The target is thioredoxin domain-containing protein 12 from lice (Phthiraptera).

Target sequence: MGKIESKEKIYWVNDIEKAVLIAGFTKKPVFLMILKSLCPTCKTLEPEYLQDKDFRILSKFFVMARSVDQKSVEELYAVDGHYVPRILFLDSSGKPMEEFYNSTAKKPEAKYFYPQAEEVVGSMRNVLYHFYSTTKNEE

Starting nanobody, numbered sequentially along its chain: QVQLVESGGGLVQPRGSLRLSCAASGFTLRNLIVSWYRQAPGKEREMVSTIIVFVGLTNYSDSVKGRFTISRDNAKNTVYLHMNSLKPEDTAVYYCNAHSGRRNPWGQGTQVTVSS

This is the structural model for those sequences.
Amino acid sequence: MGKIESKEKIYWVNDIEKAVLIAGFTKKPVFLMILKSLCPTCKTLEPEYLQDKDFRILSKFFVMARSVDQKSVEELYAVDGHYVPRILFLDSSGKPMEEFYNSTAKKPEAKYFYPQAEEVVGSMRNVLYHFYSTTKNEE
Amino acid sequence: QVQLVESGGGLVQPRGSLRLSCAASGFTLRNLIVSWYRQAPGKEREMVSTIIVFVGLTNYSDSVKGRFTISRDNAKNTVYLHMNSLKPEDTAVYYCNAHSGRRNPWGQGTQVTVSS
């Protein structure tokens, strides 16, 4: 009870180079989710993120990028390791904003792992706050 | 103490205008992302508009784009929904909500009725 069924659809970009091009053109940050198809944790967590109302609303302010079994993406964005799922945030040029990680992480070696949707939403909010503060100053 | 209060609803003729307010006390809205929602009788609640309060960046649903404007007044710790060119299909209870990465405070809602 109390769940809000949102009809908002998230438009995933599966090609990181295309996602970065769109981000540069639209002046948006990139939300990058790195997954593997043979990953039980990914299969459990991804639906929980996507069902979260706040996640779906905040996603409208990002270029939403999703990588599944893409070795080049896994290597390029191996900021603190190669584990999955990983959620990273990129600026509009595609550079990782490494300071935006799961601030409630229990272990420093898995900073970009999010066991709960609330934690993802928290980071998304912090990215938007910081990113658009910088963009506003340029204007 | 954290409190979120909606106001400004009422009865209005088609093509009329209203301004709804979402006022906060006990915390600063400036650091939040705030959305307006609406729920018409027998229908599901839907998002209407969202603002990143600090920078004023906004998003609108297609049904209200061009007619509604979301804005903020940081000095009054308040977010507004300016509704113009109102139609009977805009009749609903309007709610505001904050997206804080923690508990999301809800307002009590305010009724907007557009009649011919």

All structures and effects described here come from computation, and none has been measured in the laboratory.

## Mutant 1: positions 55 and 97

The starting nanobody is the first template, and it receives V55->Y and N97->M. In CDR2, V55 rests against the target's Y132 and K136, while framework residue N97 has no lasting partner. The mutant is predicted to bind far more weakly. The model cannot place it reliably on the target, so there are no new contacts to show which substitution is responsible.

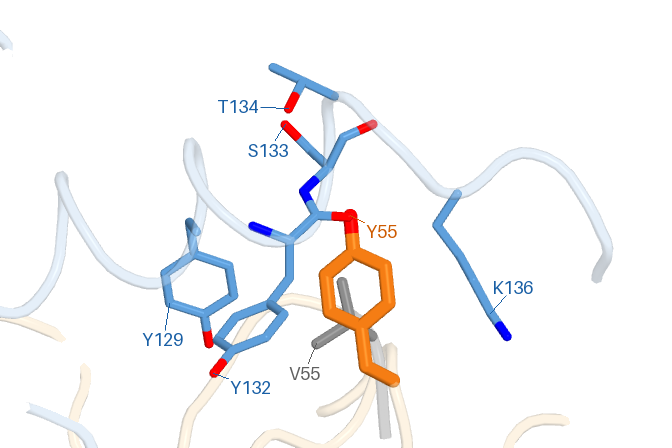
V55->Y near target Y129, Y132 and K136, with the old side chain gray, the new one orange and target residues blue. Dashes in these pictures mark polar contacts in a single prediction; the text follows the consensus of the predictions, so the two can differ.

## Mutant 2: positions 54, 99, 101 and 104

This mutant combines F54->T, H99->Q, G101->K and N104->D. In the template, F54 lies against target Y129 and S133, and H99 hydrogen-bonds to target D54 while touching I57 and L58. G101 grazes the target helix around R125, and N104 makes no regular contact.

The result is a poorer predicted binder. Q99 hydrogen-bonds to target D54 and R125 but leaves I57 and L58, and T54 and K101 hardly reach the target. D104 also puts a negative charge near target D54. Lost nonpolar contact and charge repulsion may together outweigh the added hydrogen bonding.

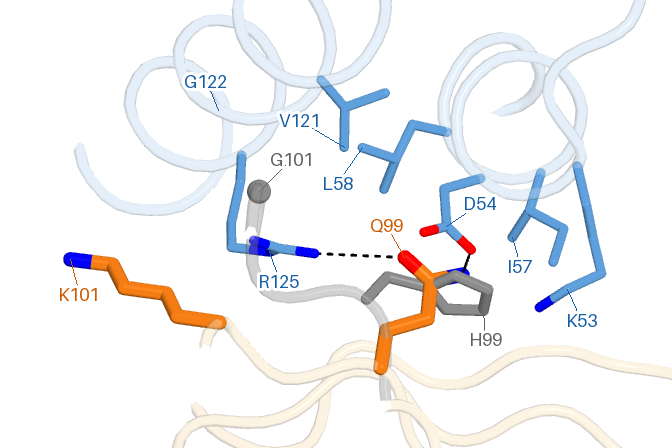
H99->Q and G101->K, with target D54, I57, L58 and R125.

## Mutant 3: positions 31 and 52

N31->E changes a CDR1 residue that has a backbone hydrogen bond with target R125, and I52->Y changes a CDR2 residue nestled among target F61, L128 and Y132. By the model, this mutant is much less likely to bind. No dependable complex emerges. Tyrosine may be too bulky for that hydrophobic site, but its effect cannot be separated from the glutamate's.

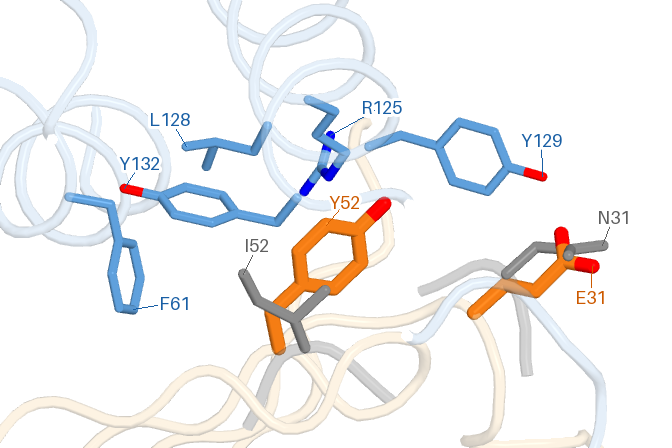
I52->Y and N31->E, with target F61, R125, L128 and Y132.

## Mutant 4: positions 31, 33, 35 and 101

The substitutions are N31->Y, I33->E, S35->L and G101->V. I33 sits against target L58, R125 and L128, and N31 has its backbone bond with R125. S35 only brushes target I57, as G101 does the helix around R125. Together the changes are predicted to weaken binding greatly, and the binder's position becomes uncertain. One plausible cause is the cost of burying a charged glutamate against leucines.

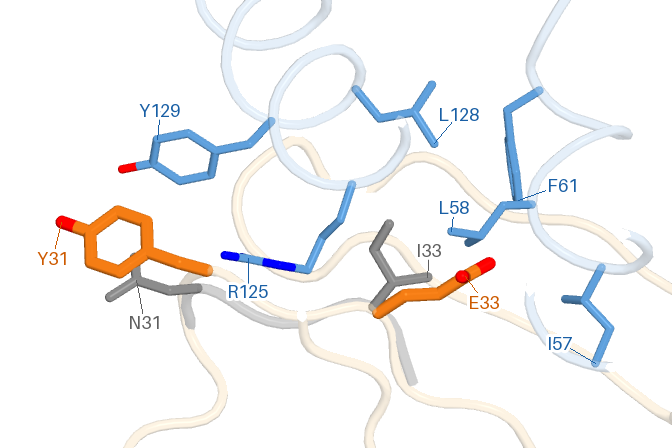
I33->E and N31->Y laid onto the template's pose, with target L58, R125 and L128.

## Mutant 5: positions 33, 54, 57 and 100

Here I33->G, F54->I, L57->F and S100->Y span all three CDRs. On the target, I33 touches L58, R125 and L128, F54 touches Y129 and S133, and L57 touches F61 and Y132. S100 has a backbone hydrogen bond with target R125. This mutant is predicted to bind far worse, with no trustworthy arrangement to inspect. Glycine would remove the nonpolar side chain at 33, though any of the substitutions could contribute.

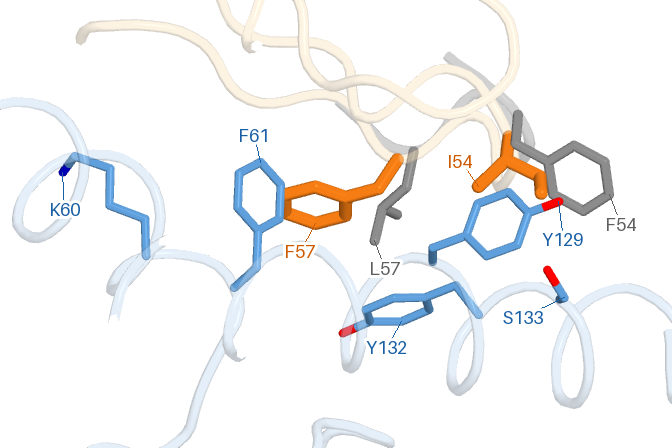
L57->F and F54->I laid onto the template's pose, with target F61, Y129 and Y132.

## Mutant 6: positions 31 and 50

N31->R is paired with T50->R. N31 has the backbone bond with target R125, and T50, in CDR2, fits against target I57 and F61. The pair is predicted to weaken binding.

R31 keeps the backbone bond. R50 forms a salt bridge with target E8, but it loses F61 and approaches the positive K53. The binder shifts, and its I52 and N59 lose target Y132 and K60, respectively. A long, charged side chain probably suits this nonpolar patch less well than compact threonine.

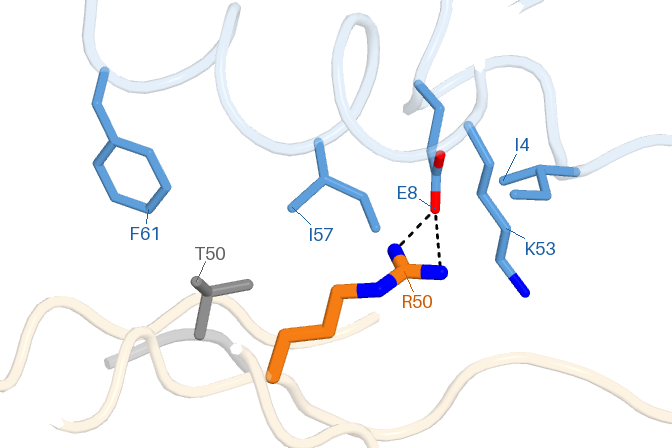
T50->R, with target E8, K53, I57 and F61.

## Mutant 7: positions 31, 55, 57 and 101

This mutant carries N31->E, V55->P, L57->I and G101->Y. V55 and L57 share target Y132 and also touch K136 and F61, respectively. N31 bonds with target R125, which G101 skims. It is a far poorer predicted binder, and the model settles on no clear complex. Proline restricts the backbone and could distort CDR2. N31->E also appeared in mutant 3, but neither case isolates it.

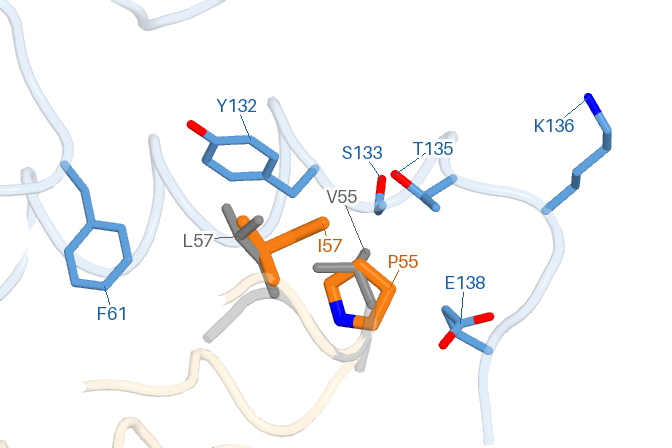
V55->P and L57->I, with target F61, Y132 and K136.

## Mutant 8: positions 54, 55, 100 and 101

F54->N and V55->I alter the CDR2 residues covering target Y129, Y132, S133 and K136. In CDR3, S100->T and G101->R alter residues that respectively bond with and graze target R125. The mutant is predicted to bind more weakly.

N54 and T100 have no lasting partners, and I55 and R101 make only glancing contact. Even the unchanged H99 lets go of target D54 and L58. Both loops appear to loosen, so the loss cannot be assigned to one substitution.

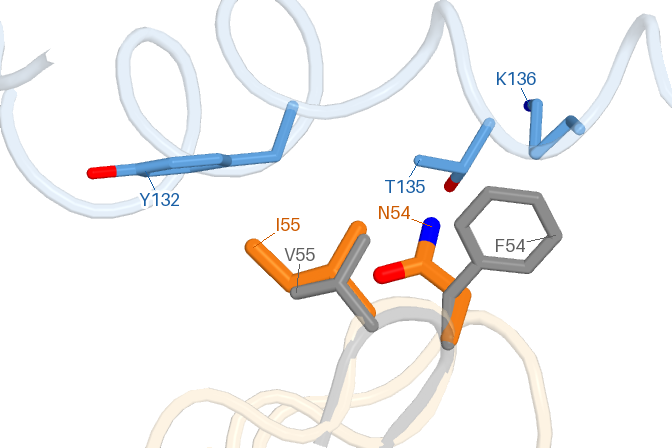
V55->I and F54->N, with the template laid onto the new pose beside target Y132, T135 and K136.

## Mutant 9: positions 33, 97, 99 and 101

The substitutions are I33->L, N97->Y, H99->S and G101->R. I33 contacts target L58, R125 and L128, and H99 bonds to target D54 while touching I57 and L58. N97 and G101 offer little or no contact. This combination is predicted to bind more tightly and becomes the template.

Y97 now lies against target K53 and I57 and hydrogen-bonds to D54. S99 keeps its position's bond to D54, and L33 covers target I57 and L58. R101 forms a salt bridge with target D52 and touches E118. The small serine may make room for the tyrosine, whose ring and hydroxyl suit this partly nonpolar, partly charged helix, but the credit belongs to the whole set.

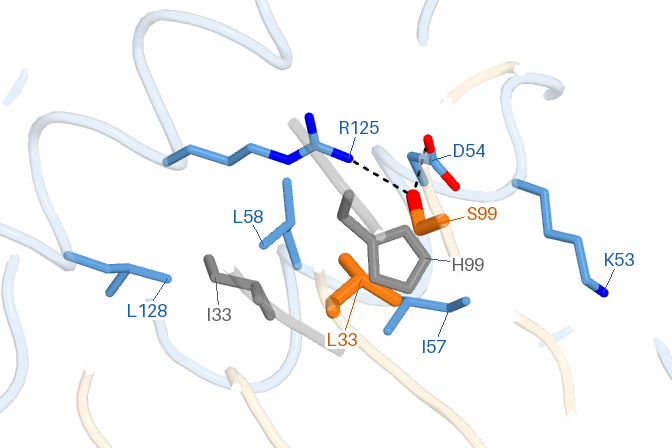
H99->S and I33->L, with target D54, I57, L58 and R125.

## Mutant 10: position 32

L32->A shortens a CDR1 residue that has no regular contact with the target. The mutant is a better predicted binder, and the substitution is carried forward. A32 makes no contact either, but the binder's R101 trades target D52 and E118 for a hydrogen bond to N126. Direct contacts do not explain the gain, which may come from a change in how the loops sit.

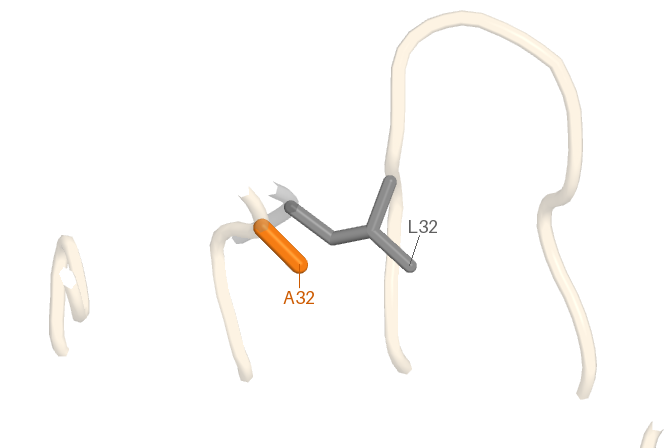
L32->A, with no target residue close enough to be drawn.

## Mutant 11: position 35

S35->K replaces a small side chain that only brushes target I57. The model makes this mutant much less likely to bind and gives it no reliable placement. Light contact need not mean spare room: a long, charged lysine probably cannot be accommodated beside the target's nonpolar I57.

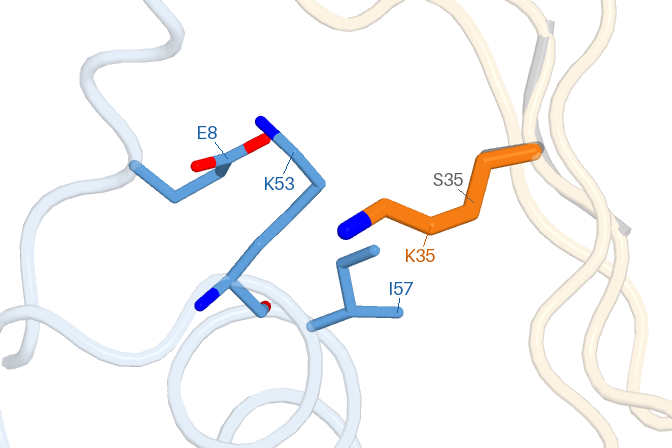
S35->K laid onto the template's pose, with target E8, K53 and I57.

## Mutant 12: positions 52, 59, 97 and 101

This mutant combines I52->F, N59->W, Y97->H and R101->Q. On the target, I52 touches F61, N59 touches K60 and F61, Y97 engages K53, D54 and I57, and R101 bonds to N126. It is predicted to bind much worse.

W59 keeps the same partners, and F52 moves to target L128. H97 retains only a faint touch on target K53, and Q101 has no lasting contact. The lost interactions at 97 and 101 are a likely cause, although the larger CDR2 rings may contribute.

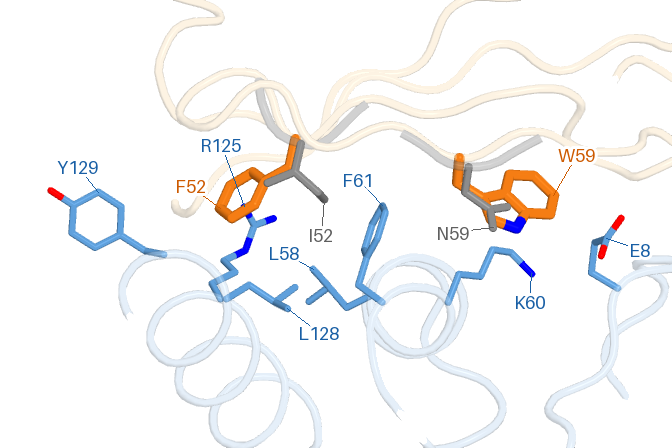
N59->W and I52->F, with target K60, F61 and L128.

## Mutant 13: position 31

N31->Q lengthens a residue that, in this template, just grazes target Y129. Predicted binding is essentially unchanged, and the template keeps N31. Q31 makes a backbone hydrogen bond with Y129, a reminder that a new contact need not bring a net gain.

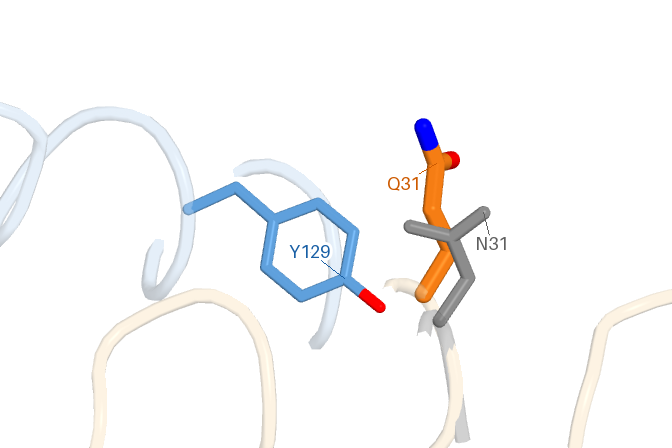
N31->Q beside target Y129.

## Mutant 14: positions 31 and 99

N31->R comes with S99->N. N31 lightly touches target Y129, while S99 hydrogen-bonds to target D54 and R125, the latter also through a backbone bond. The mutant is less likely to bind, by the model.

R31 rests on Y129, and N99 still bonds to D54 and R125 but lacks the backbone bond. The binder shifts, with L33 and Y97 losing target I57 and T50 losing target F61. The larger residues may push it off that hydrophobic patch.

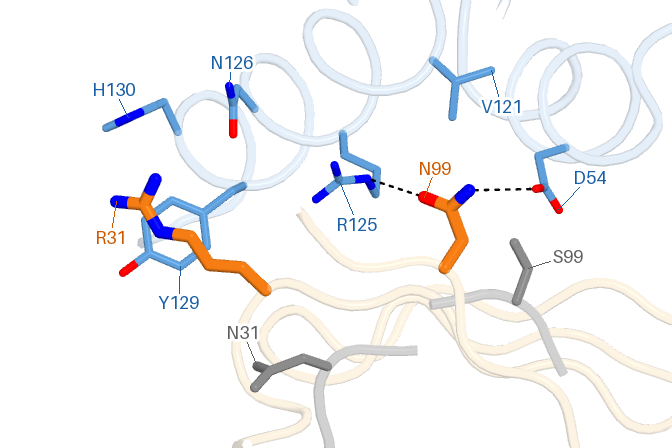
S99->N and N31->R, with target D54, R125 and Y129.

## Mutant 15: positions 54 and 100

F54->M changes a residue lying on target Y129, and S100->T changes one that now hardly reaches target R125. The pair is predicted to strengthen binding, and both enter the template.

M54 keeps the Y129 contact, and T100 makes a backbone hydrogen bond with R125. Branched threonine may steady CDR3 while methionine preserves nonpolar contact, but neither is tested alone. T100 made no such bond in mutant 8, so its surroundings seem to matter.

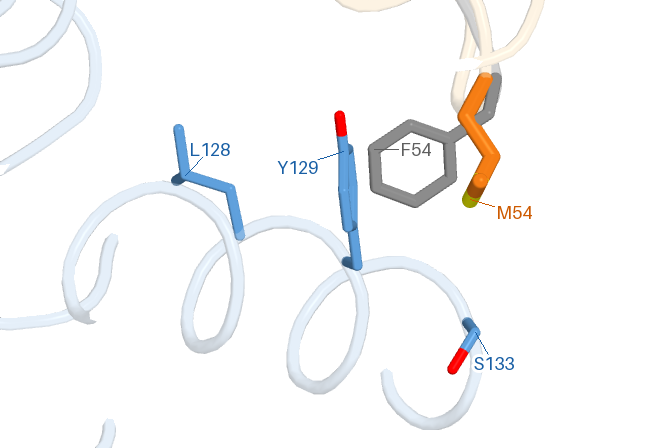
F54->M, with target L128, Y129 and S133.

## Mutant 16: position 100

T100->L replaces the threonine that has a backbone hydrogen bond with target R125. This mutant is predicted to bind more weakly. The bond disappears, and L100 only skims R125. A side chain can influence a backbone interaction, here probably through the shape of the loop.

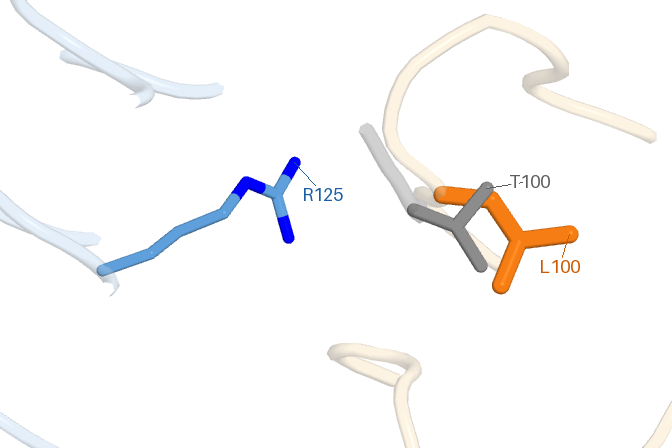
T100->L beside target R125.

## Mutant 17: positions 33 and 101

L33->I restores the starting residue, and R101->K exchanges one positive side chain for another. L33 covers target I57 and L58, and R101 bonds to target N126. The outcome is a poorer predicted binder.

I33 touches target L58 and R125 but leaves I57, while K101 loses the hydrogen bond. Either leucine's branching or arginine's longer reach could matter, since the changes preserve hydrophobicity and charge.

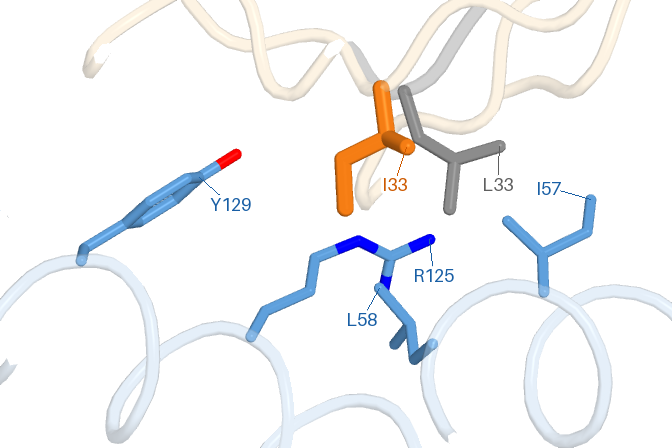
L33->I, with target I57, L58 and R125.

## Mutant 18: positions 35, 97, 99 and 100

The substitutions are S35->N, Y97->Q, S99->N and T100->S. On the target, S35 brushes I57, Y97 engages K53, D54 and I57, S99 links D54 and R125, and T100 bonds with R125. The mutant is predicted to bind worse.

It docks differently, with N99 hydrogen-bonding to target R125 and N126 and the other new residues making only slight contact. None of them holds target D54 or I57, which may explain the rearrangement.

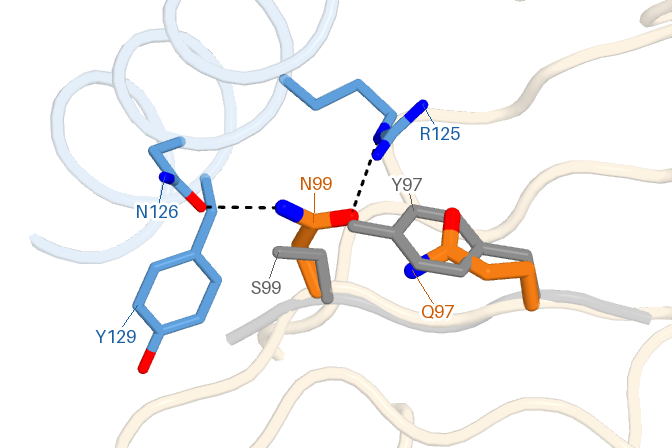
S99->N and Y97->Q, with the template laid onto the new pose beside target R125, N126 and Y129.

## The best design and what the target favors

The best design is mutant 15, which is predicted to bind far more tightly than the starting nanobody and has a confidently modelled interface. It carries L32->A, I33->L, F54->M, N97->Y, H99->S, S100->T and G101->R.

Final sequence: QVQLVESGGGLVQPRGSLRLSCAASGFTLRNALVSWYRQAPGKEREMVSTIIVMVGLTNYSDSVKGRFTISRDNAKNTVYLHMNSLKPEDTAVYYCYASTRRRNPWGQGTQVTVSS

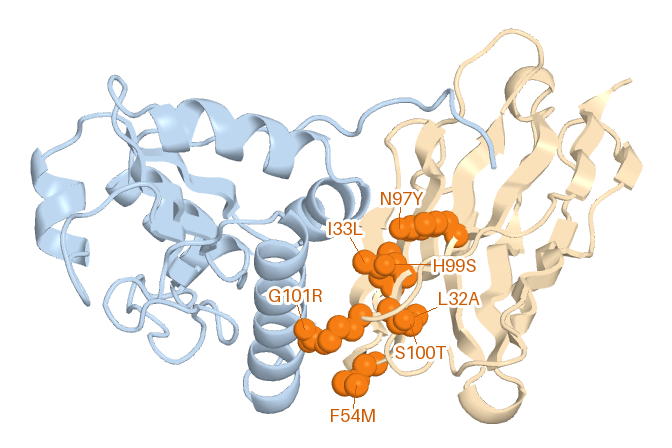
The final complex, with the target pale blue, the binder pale orange and side chains that differ from the start shown as orange spheres.

The predictions favor a binder that covers the target's helical patch of I57, L58, F61, Y129 and Y132 with medium-sized, mostly nonpolar side chains. The binder's L33, T50, I52, M54, V55 and L57 do this, with N59 alongside. Its framework residues E44 and R45 also lie along the target's loop from I4 to S6.

Beside that patch, they favor well-placed hydrogen bonds. On the binder, this means tyrosine at 97 reaching target D54, a small serine at 99 linking target D54 and R125, threonine at 100 supporting a backbone bond with R125, and arginine at 101 reaching target N126. Alanine is preferred to leucine at 32, and 31 accepts asparagine or glutamine.

The clearest substitutions to avoid, each tested alone, are lysine at 35 and leucine at 100. With less certainty, the combined mutants argue against charges at 33 or 50, aromatic rings at 52, small polar residues at 54, larger amides at 99 and an acidic residue near target D54. In these predictions, a new salt bridge or hydrogen bond does not tend to make up for losing hold of the target's I57 and F61.